# Editing a minibinder against a bacterial ester cyclase

How does a small helical protein grip a surface made largely of loops? This site on a bacterial ester cyclase mixes nonpolar side chains with acidic groups and exposed backbone, so a binder must balance burying greasy surface against taking polar groups away from water.

Target sequence: MEEKNKDFIRVYTAEFWNQQNIAAFDEYLSTDLVVHSPDGDRNYEQYKGLCQAYFSAFPDLHITTDEIIAEGDKVTKVWTANCTHKGEFIGIPATGKRIMVKGIEVFRIADGKIAEIWAIMDNLGMMQQLGVIPAMEG

Starting 80-residue binder: SEVEREKAKLFKQIIKELKEGAALAKKNHRMYPYLIIIIKQDYYGGNLPLNYLKELLAFLKQKKVEQKAQNKIDKATGKN

Computed backbone of the complex, before any changes:
């Protein structure tokens, strides 16, 4: 089960995120999805909209899985995203900047789909690299 | 501590500047609510050193001056 769950998340990363394949959203994510983030929870439609926004703004988005572990019905993925800001994102016009953002996701898998996600990523670092706030020294 | 009190003062001023920036913004107004959320998270997480808070405040004040000047130009040229 745990190896199968890790493989499922690897395929999800490769086929959905790294192909920007929004049409495959329902193949991987449950209609009962809840995504927990520091800025609040998102349901299936809200998270699909967020993924669409990322794919539109960063059409070359590529996620590298740095670490992946599983226990029971949960998978933890430590990841690095590399992308170029080529489209409008949350009111920020395309900057052309190449950015690198790190994050961690915990996935709960049920009935062969992702049912729940706990997500955190370096949003401050992203905004700094996009140039909308100053970079951190050191 | 003294450092923590100074950080708190700067943080309050930074949030004020972000809210004023949101009110002045034309095309990029949607980013300001996200910036406020992000800055609060990292401030309360202890991730914002004193020197960065000073630099951030100065940066935001300058962006506000620039946006006010641009809005004045836009109004004078009918580009509201």
């Amino acid at each position: 089960m745990e190896e199968k769950n890790k493989d499922f998340i690897r395929v999800y990363t490769a086929e959905f995120w790294n192909q920007q394949n929004i049409a495959a959203f329902d193949e991987y994510l449950s209609t009962d999805l809840v995504v927990h983030s520091p800025d609040g929870d998102r349901n299936y439609e809200q998270y699909k909209g967020l993924c669409q926004a990322y794919f539109s703004a960063f059409p070359d988005l590529h996620i590298t899985t740095d670490e992946i572990i599983a226990e029971g019905d949960k998978v933890t993925k430590v990841w690095t995203a590399n992308c170029t800001h080529k489209g409008e994102f949350i009111g920020i016009p395309a900057t052309g900047k190449r950015i690198m953002v790190k994050g961690i996701e915990v996935f709960r898998i049920a009935d062969g789909k992702i049912a729940e996600i706990w997500a955190i990523m370096d949003n401050l670092g992203m905004m700094q690299q996009l140039g909308v706030i100053p970079a951190m020294e050191g | 501590s003294e450092v923590e009190r100074e950080k708190a003062k700067l943080f309050k001023q930074i949030i004020k500047e972000l809210k004023e920036g949101a009110a002045l913004a034309k095309k990029n107004h949607r980013m300001y609510p996200y910036l406020i959320i992000i800055i609060k998270q990292d401030y309360y997480g202890g991730n914002l050193p004193l020197n960065y808070l000073k630099e951030l405040l100065a940066f935001l004040k300058q962006k506000k001056v620039e946006q006010k000047a641009q809005n004045k130009i836009d109004k004078a040229t009918g580009k509201n």

All structures and binding outcomes here are computed, not measured. Each round edits the binder, starting from the best design so far, and is judged against that design.

## Round 1: D42V

Binder Asp42, in helix 2, rests against target Leu124. Does D42V compromise predicted binding?

Result: No, it roughly matches the starting design and is not kept. Valine also touches Leu124, suggesting that this contact does not need a charge.

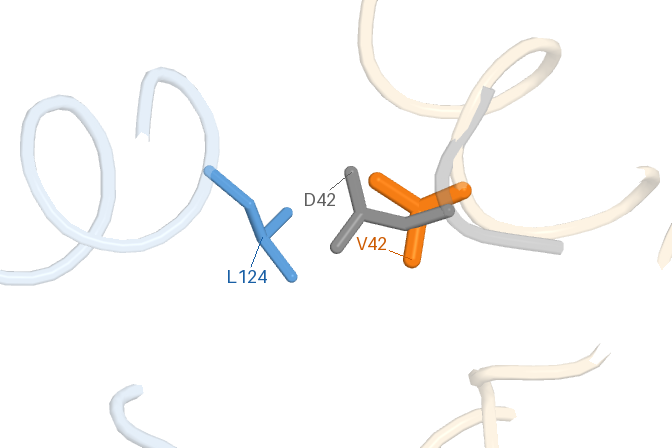
D42V beside target Leu124, with the old side chain gray, the new one orange and the target blue. In every panel, a dashed line is a polar contact in that particular model; only those that persist from model to model count as bonds in the text.

## Round 2: K27E, M31K, Y52R, F59Y

Binder Lys27 grazes target Gly91, and Met31 lies against target Ile92 and Val132. In helix 3, Tyr52 hydrogen-bonds to target Gln128 and the Pro134 backbone, while Phe59 covers target Val132, Ile133 and Pro134. Are these edits positive, negative or null for predicted affinity?

Result: Strongly negative, most likely. No reliable bound arrangement emerges. Placing charges against nonpolar surface may be responsible, but no edit can be singled out.

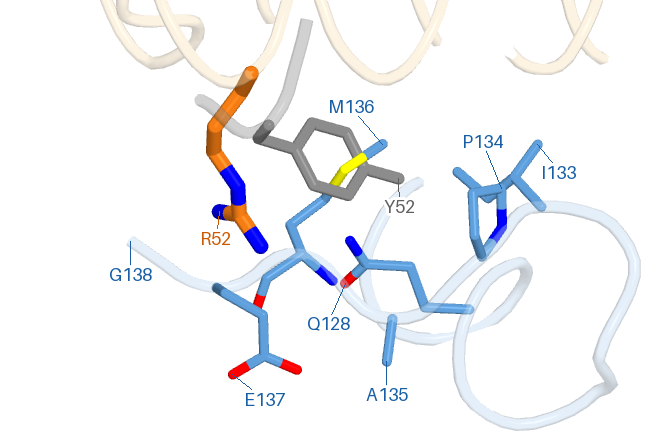
Y52R with target Gln128 and the stretch from Ile133 to Gly138.

## Round 3: F59L

The binder's Phe59 ring spans target Val132, Ile133 and Pro134. Does F59L weaken or strengthen modelled binding?

Result: It weakens it. Leucine reaches only Pro134, although binder Tyr34 gains contacts with target Asn123 and Met127. The smaller side chain probably covers too little of this nonpolar loop.

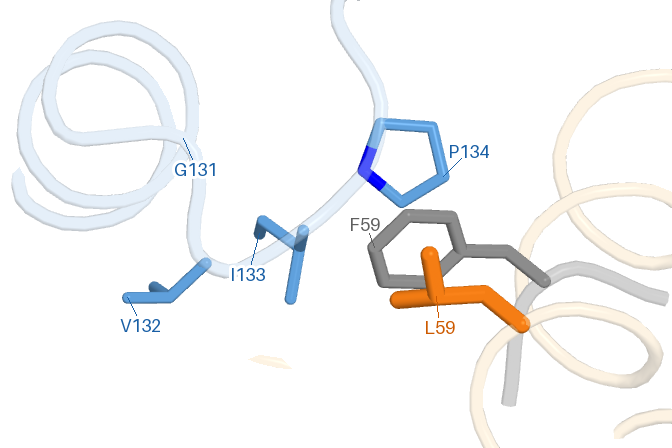
F59L with target Val132, Ile133 and Pro134.

## Round 4: R30F, M31W, L35V, I39L

In binder helix 2, Arg30 forms a salt bridge with target Glu88, and Met31 shares a backbone hydrogen bond with target Ile90. Binder Leu35 meets target Met127, while Ile39 skims target Leu124 and Ile133. Do these edits raise, lower or preserve predicted binding?

Result: They lower it sharply. Trp31 and Val35 retain the old contacts, but the salt bridge disappears and binder Ile37 leaves target Asp39. The lost charge pair is one plausible cause.

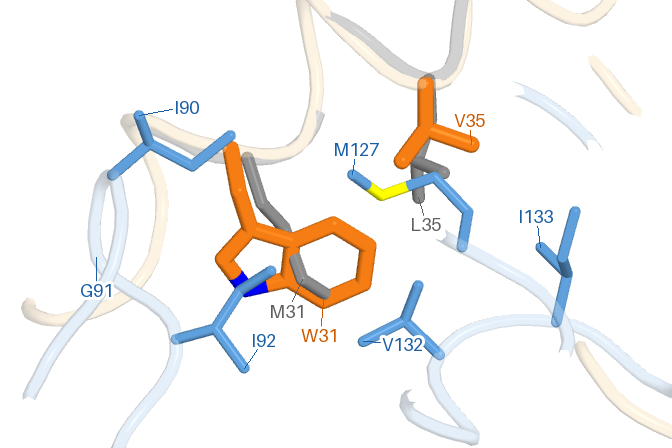
M31W and L35V with target Ile90, Ile92, Met127 and Val132.

## Round 5: P49I, Y52F

Binder Pro49, in a loop, touches target Met136, and the Tyr52 hydroxyl bonds to target Gln128 and the Pro134 backbone. What do P49I and Y52F do to computed binding?

Result: They weaken it greatly. The binder docks differently, with Ile49 against target Ile120 and Asp122, and Phe52 against target Ile104 and Ile120. Losing the hydroxyl, proline's rigidity or both may undermine the original arrangement.

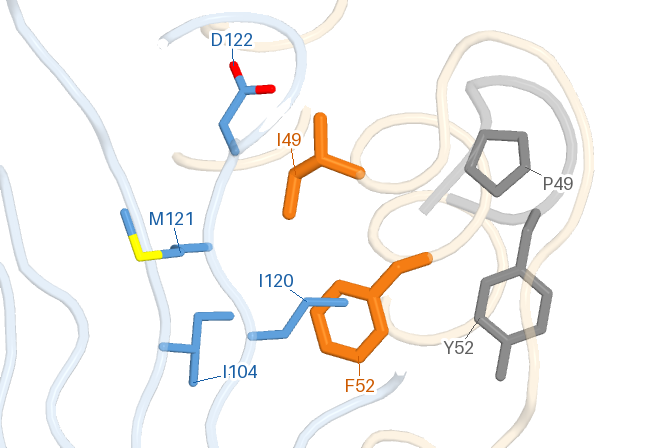
Y52F and P49I near target Ile104, Ile120 and Asp122, with the old binder laid onto the new pose.

## Round 6: Q41N, D42E, Y52R, E55D

Binder Gln41 and Tyr52 hydrogen-bond to the target backbone at Pro38 and Pro134, respectively. Binder Asp42 touches target Leu124, and Glu55 touches target Pro134. Are these edits expected to make the binder stickier?

Result: No, likely far less sticky. The binder finds no convincing placement. Round 2 also contains Y52R and ends similarly, which casts suspicion on that edit without isolating it.

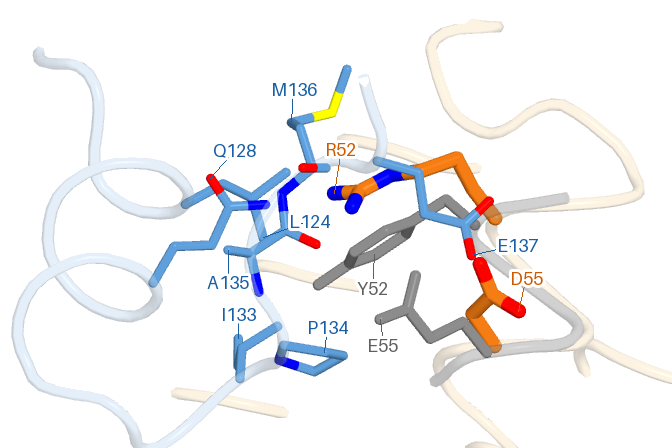
Y52R and E55D with target Gln128, Pro134, Met136 and Glu137.

## Round 7: K27Q, I38A, Y52E, E55R

Binder Lys27 brushes target Gly91, Ile38 meets target Asn123 and Leu124, and both Tyr52 and Glu55 contact target Pro134. Do these edits compromise predicted binding?

Result: Yes, severely. Arg55 gains a salt bridge with target Glu137, but Glu52 sits near that same acid and loses tyrosine's hydrogen bonds, bonding to the Glu137 backbone instead. Repulsion and reduced nonpolar bulk may outweigh the gains.

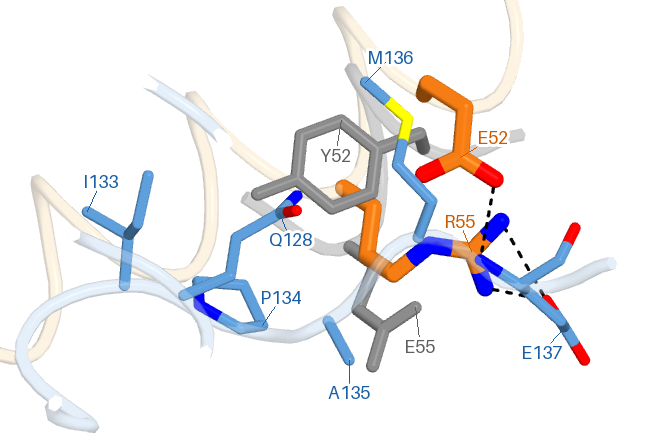
Y52E and E55R with target Gln128, Pro134, Met136 and Glu137.

## Round 8: Y34H, L35F, E55D, F59R

Binder Tyr34 touches target Ile90, Leu35 touches target Met127, and Glu55 and Phe59 both meet target Pro134. Are these edits positive, negative or null for computed affinity?

Result: Very negative, most likely. There is no dependable bound structure to interpret, though arginine seems a poor match for the greasy patch under Phe59.

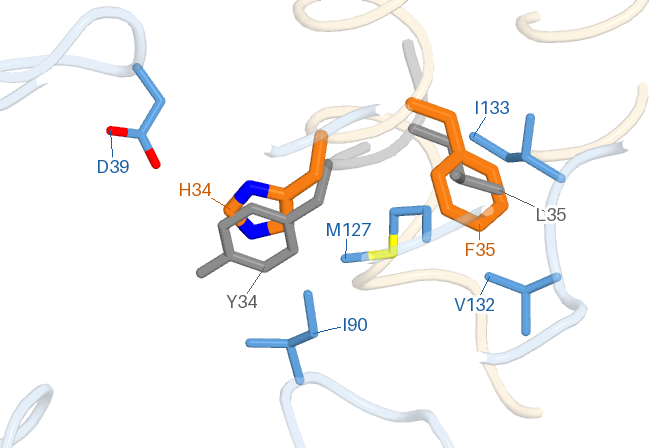
L35F and Y34H with target Asp39, Ile90, Met127 and Ile133.

## Round 9: Q41R, F59L

Binder Gln41 bonds to the backbone of target Pro38, and Phe59 covers target Val132 through Pro134. Do Q41R and F59L weaken or strengthen predicted binding?

Result: They weaken it greatly. Arg41 bonds to target Asn123 instead, Leu59 misses Val132, and binder Arg30 loses its salt bridge. Since F59L alone costs less, the new arginine probably adds harm.

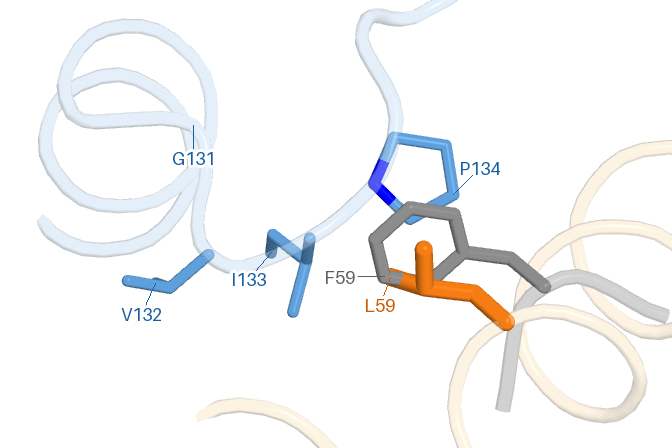
F59L beside the target stretch from Gly131 to Pro134.

## Round 10: Y34F

Binder Tyr34, in helix 2, leans on target Ile90. Consider Y34F, which removes only a hydroxyl. Does it raise, lower or preserve modelled binding?

Result: It raises it, and Y34F is carried forward. Phe34 keeps Ile90 and adds target Asn123 and Met127. Without a polar tip to satisfy, the ring probably settles more easily into this largely nonpolar patch.

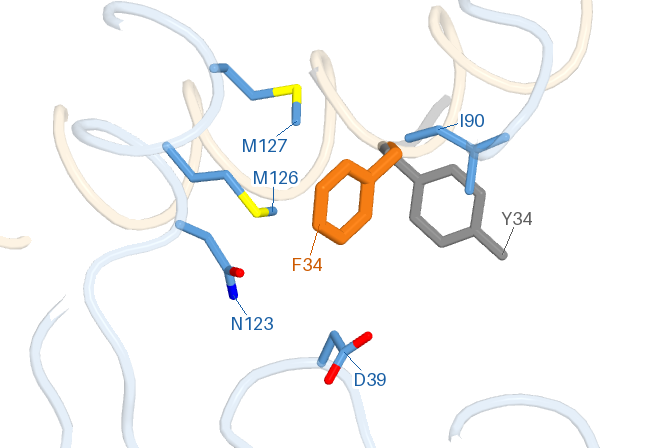
Y34F with target Ile90, Asn123 and Met127.

## Round 11: Q41N, E55K

Binder Gln41 bonds to the target's Pro38 backbone. Binder Glu55 touches target Pro134 and now lies near the like charge of target Glu137. What do Q41N and E55K do to predicted binding?

Result: They strengthen it, and both are kept. Asn41 only grazes Pro38, while Lys55 retains Pro134 and hydrogen-bonds to the target's Ala135 backbone. Reversing the charge near Glu137 is a plausible reason, although neither edit is tested alone.

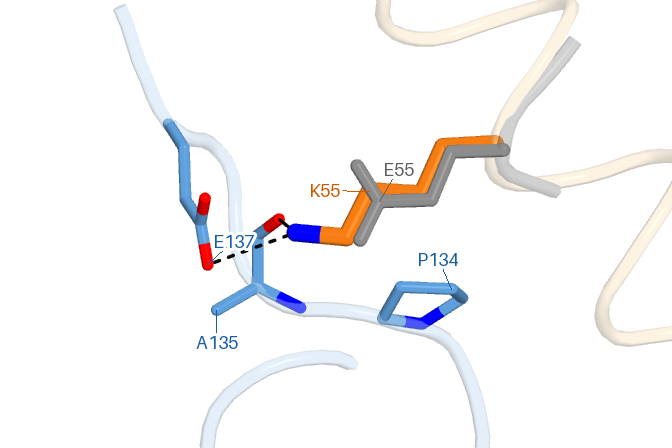
E55K with target Pro134, Ala135 and Glu137.

## Round 12: D42E

Binder Asp42 still adjoins target Leu124. Is D42E, which lengthens the acid by one carbon, expected to make the binder stickier?

Result: No, likely unchanged, and the edit is dropped. Glu42 meets the same leucine, so the extra reach appears to offer little.

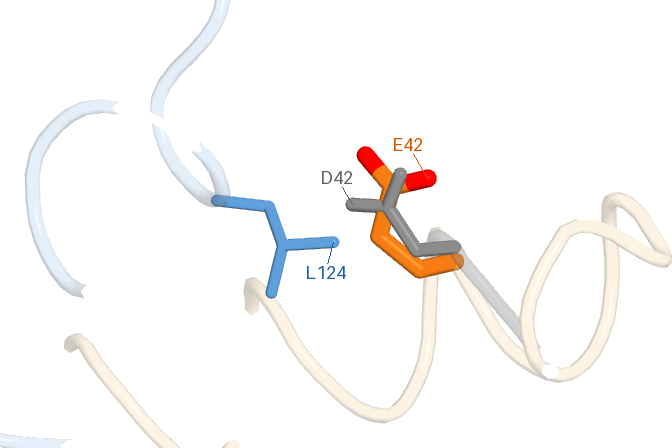
D42E beside target Leu124.

## Round 13: N28M

Binder Asn28, in the loop before helix 2, scarcely reaches target Gly91. Does N28M compromise computed binding?

Result: No, it about matches the best design so far and is not kept. Met28 lies against target Ile92 and Pro93, and binder Ile38 gains target Met127, yet these added contacts bring no clear benefit.

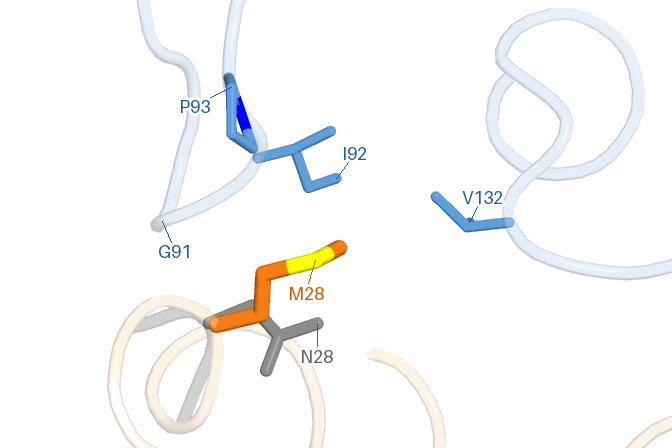
N28M with target Gly91, Ile92 and Pro93.

## Round 14: E20Q, N28M, P33I, D42E

Binder Glu20, in helix 1, and Pro33, in helix 2, make no lasting target contact. Binder Asn28 skims target Gly91, and Asp42 meets target Leu124. Are these edits positive, negative or null for predicted affinity?

Result: Positive, most likely, and all four are carried forward. Met28 touches target Pro93 and Glu42 keeps Leu124, while Gln20 and Ile33 have no steady target partner. The contacts do not explain the gain. N28M and D42E are each neutral alone, so one possibility is that replacing proline steadies helix 2.

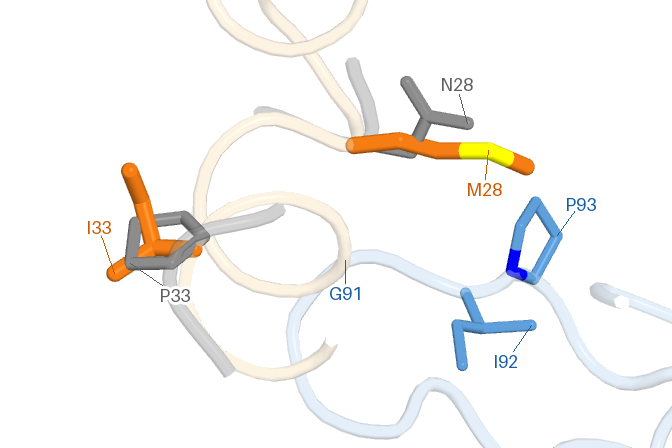
N28M and P33I with target Gly91, Ile92 and Pro93.

## Round 15: L35I, Y52F

Binder Leu35 now touches target Met127 and Ile133, while Tyr52 bonds to target Gln128 and the Pro134 backbone. Do L35I and Y52F weaken or strengthen modelled binding?

Result: They weaken it. Phe52 lies along target Ile133 through Met136 without those hydrogen bonds, and Ile35 trades Met127 for target Val132. Binder Leu56 and Phe59 also lose Ile133. The hydroxyl may hold this target loop in place, though L35I could share the blame.

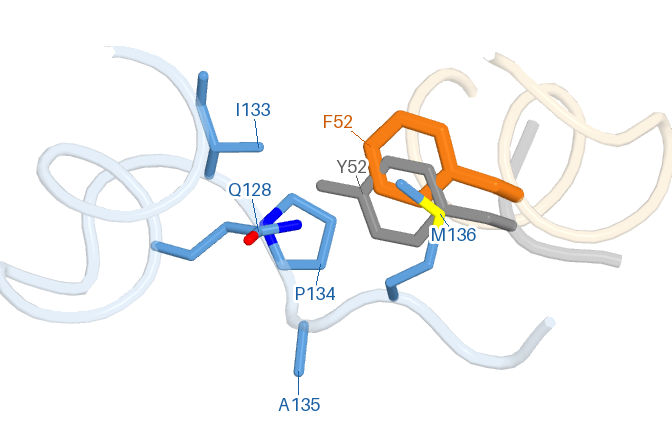
Y52F with target Gln128, Ile133, Pro134 and Met136.

## Round 16: R30H, I39F, E42R, F59D

Binder Arg30 pairs with target Glu88, Ile39 grazes target Leu124, Glu42 rests on that leucine, and Phe59 covers target Val132 through Pro134. Do these edits raise, lower or preserve predicted binding?

Result: They lower it steeply. Phe39 settles against target Leu124 and Ile133, but His30 lacks the salt bridge, Arg42 has no stable contact, and Asp59 retains only Pro134. The lost charge pair and an acid beside nonpolar surface probably both contribute.

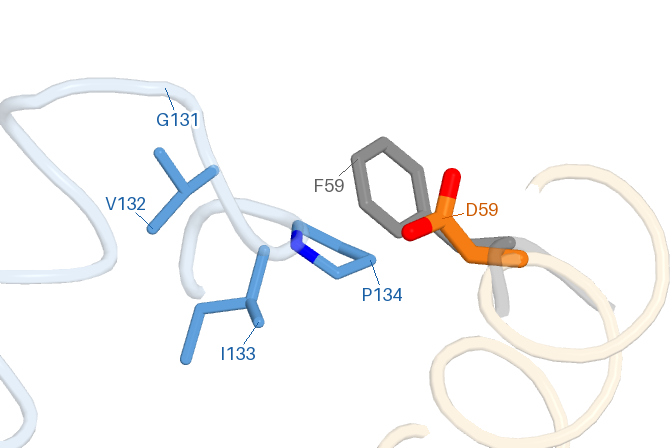
F59D with target Val132, Ile133 and Pro134.

## Round 17: F34M, N41T

Binder Phe34 contacts target Ile90, Asn123 and Met127, and Asn41 brushes target Pro38. What do F34M and N41T do to computed binding?

Result: Nothing notable; it holds steady, and neither is kept. Met34 retains Ile90 and Met127, while Thr41 stays at the fringe of Pro38. Position 34 may need nonpolar bulk more than a ring.

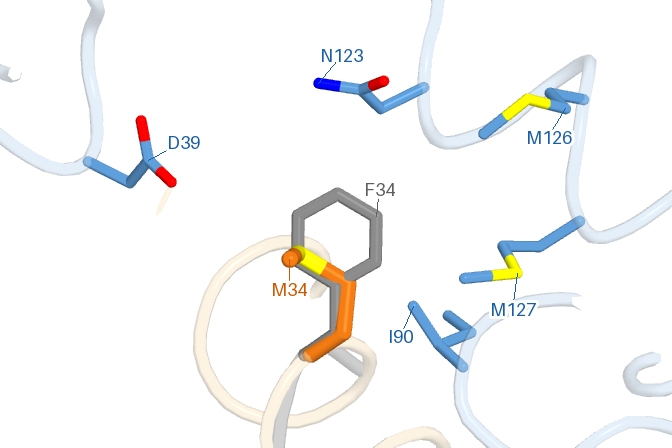
F34M with target Ile90, Asn123 and Met127.

## The resulting design

The best design overall comes from round 14 and carries E20Q, N28M, P33I, Y34F, Q41N, D42E and E55K. It is predicted to bind far better than the start, with a confidently modelled interface.

Final sequence: SEVEREKAKLFKQIIKELKQGAALAKKMHRMYIFLIIIIKNEYYGGNLPLNYLKKLLAFLKQKKVEQKAQNKIDKATGKN

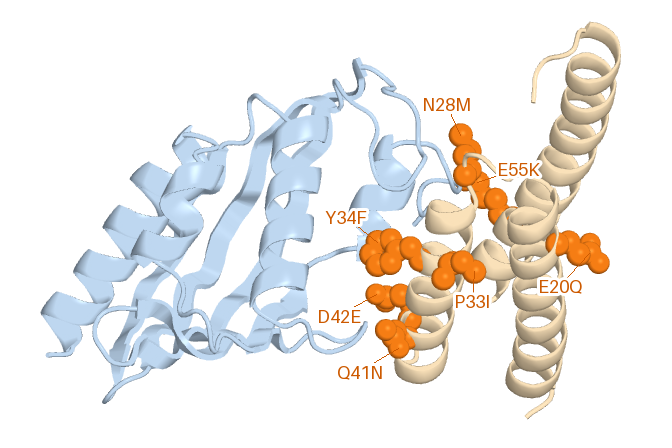
The whole final complex, with the target pale blue, the binder pale orange and side chains that differ from the start as orange spheres.

## What this target wants from a binder

Along binder helix 2, the predictions favor nonpolar side chains. Met31, Phe34, Leu35 and Ile38 together cover target Ile90, Ile92, Leu124, Met127, Val132 and Ile133, with binder Arg30 pairing with target Glu88 alongside. Position 34 prefers phenylalanine to tyrosine and appears to accept methionine, while position 42 tolerates valine or either acid.

Along helix 3, they favor a broad nonpolar ring at 59, beside Leu56, and a tyrosine at 52 whose hydroxyl reaches target Gln128 and the Pro134 backbone. A positive charge appears to suit position 55, where the final design's lysine forms a salt bridge with target Glu137.

The predictions argue against shrinking binder Phe59 to leucine. They also disfavor designs that put charges at 31, 52 or 59, put arginine at 41, or give up Arg30 or the Tyr52 hydroxyl, although that evidence comes from combined edits.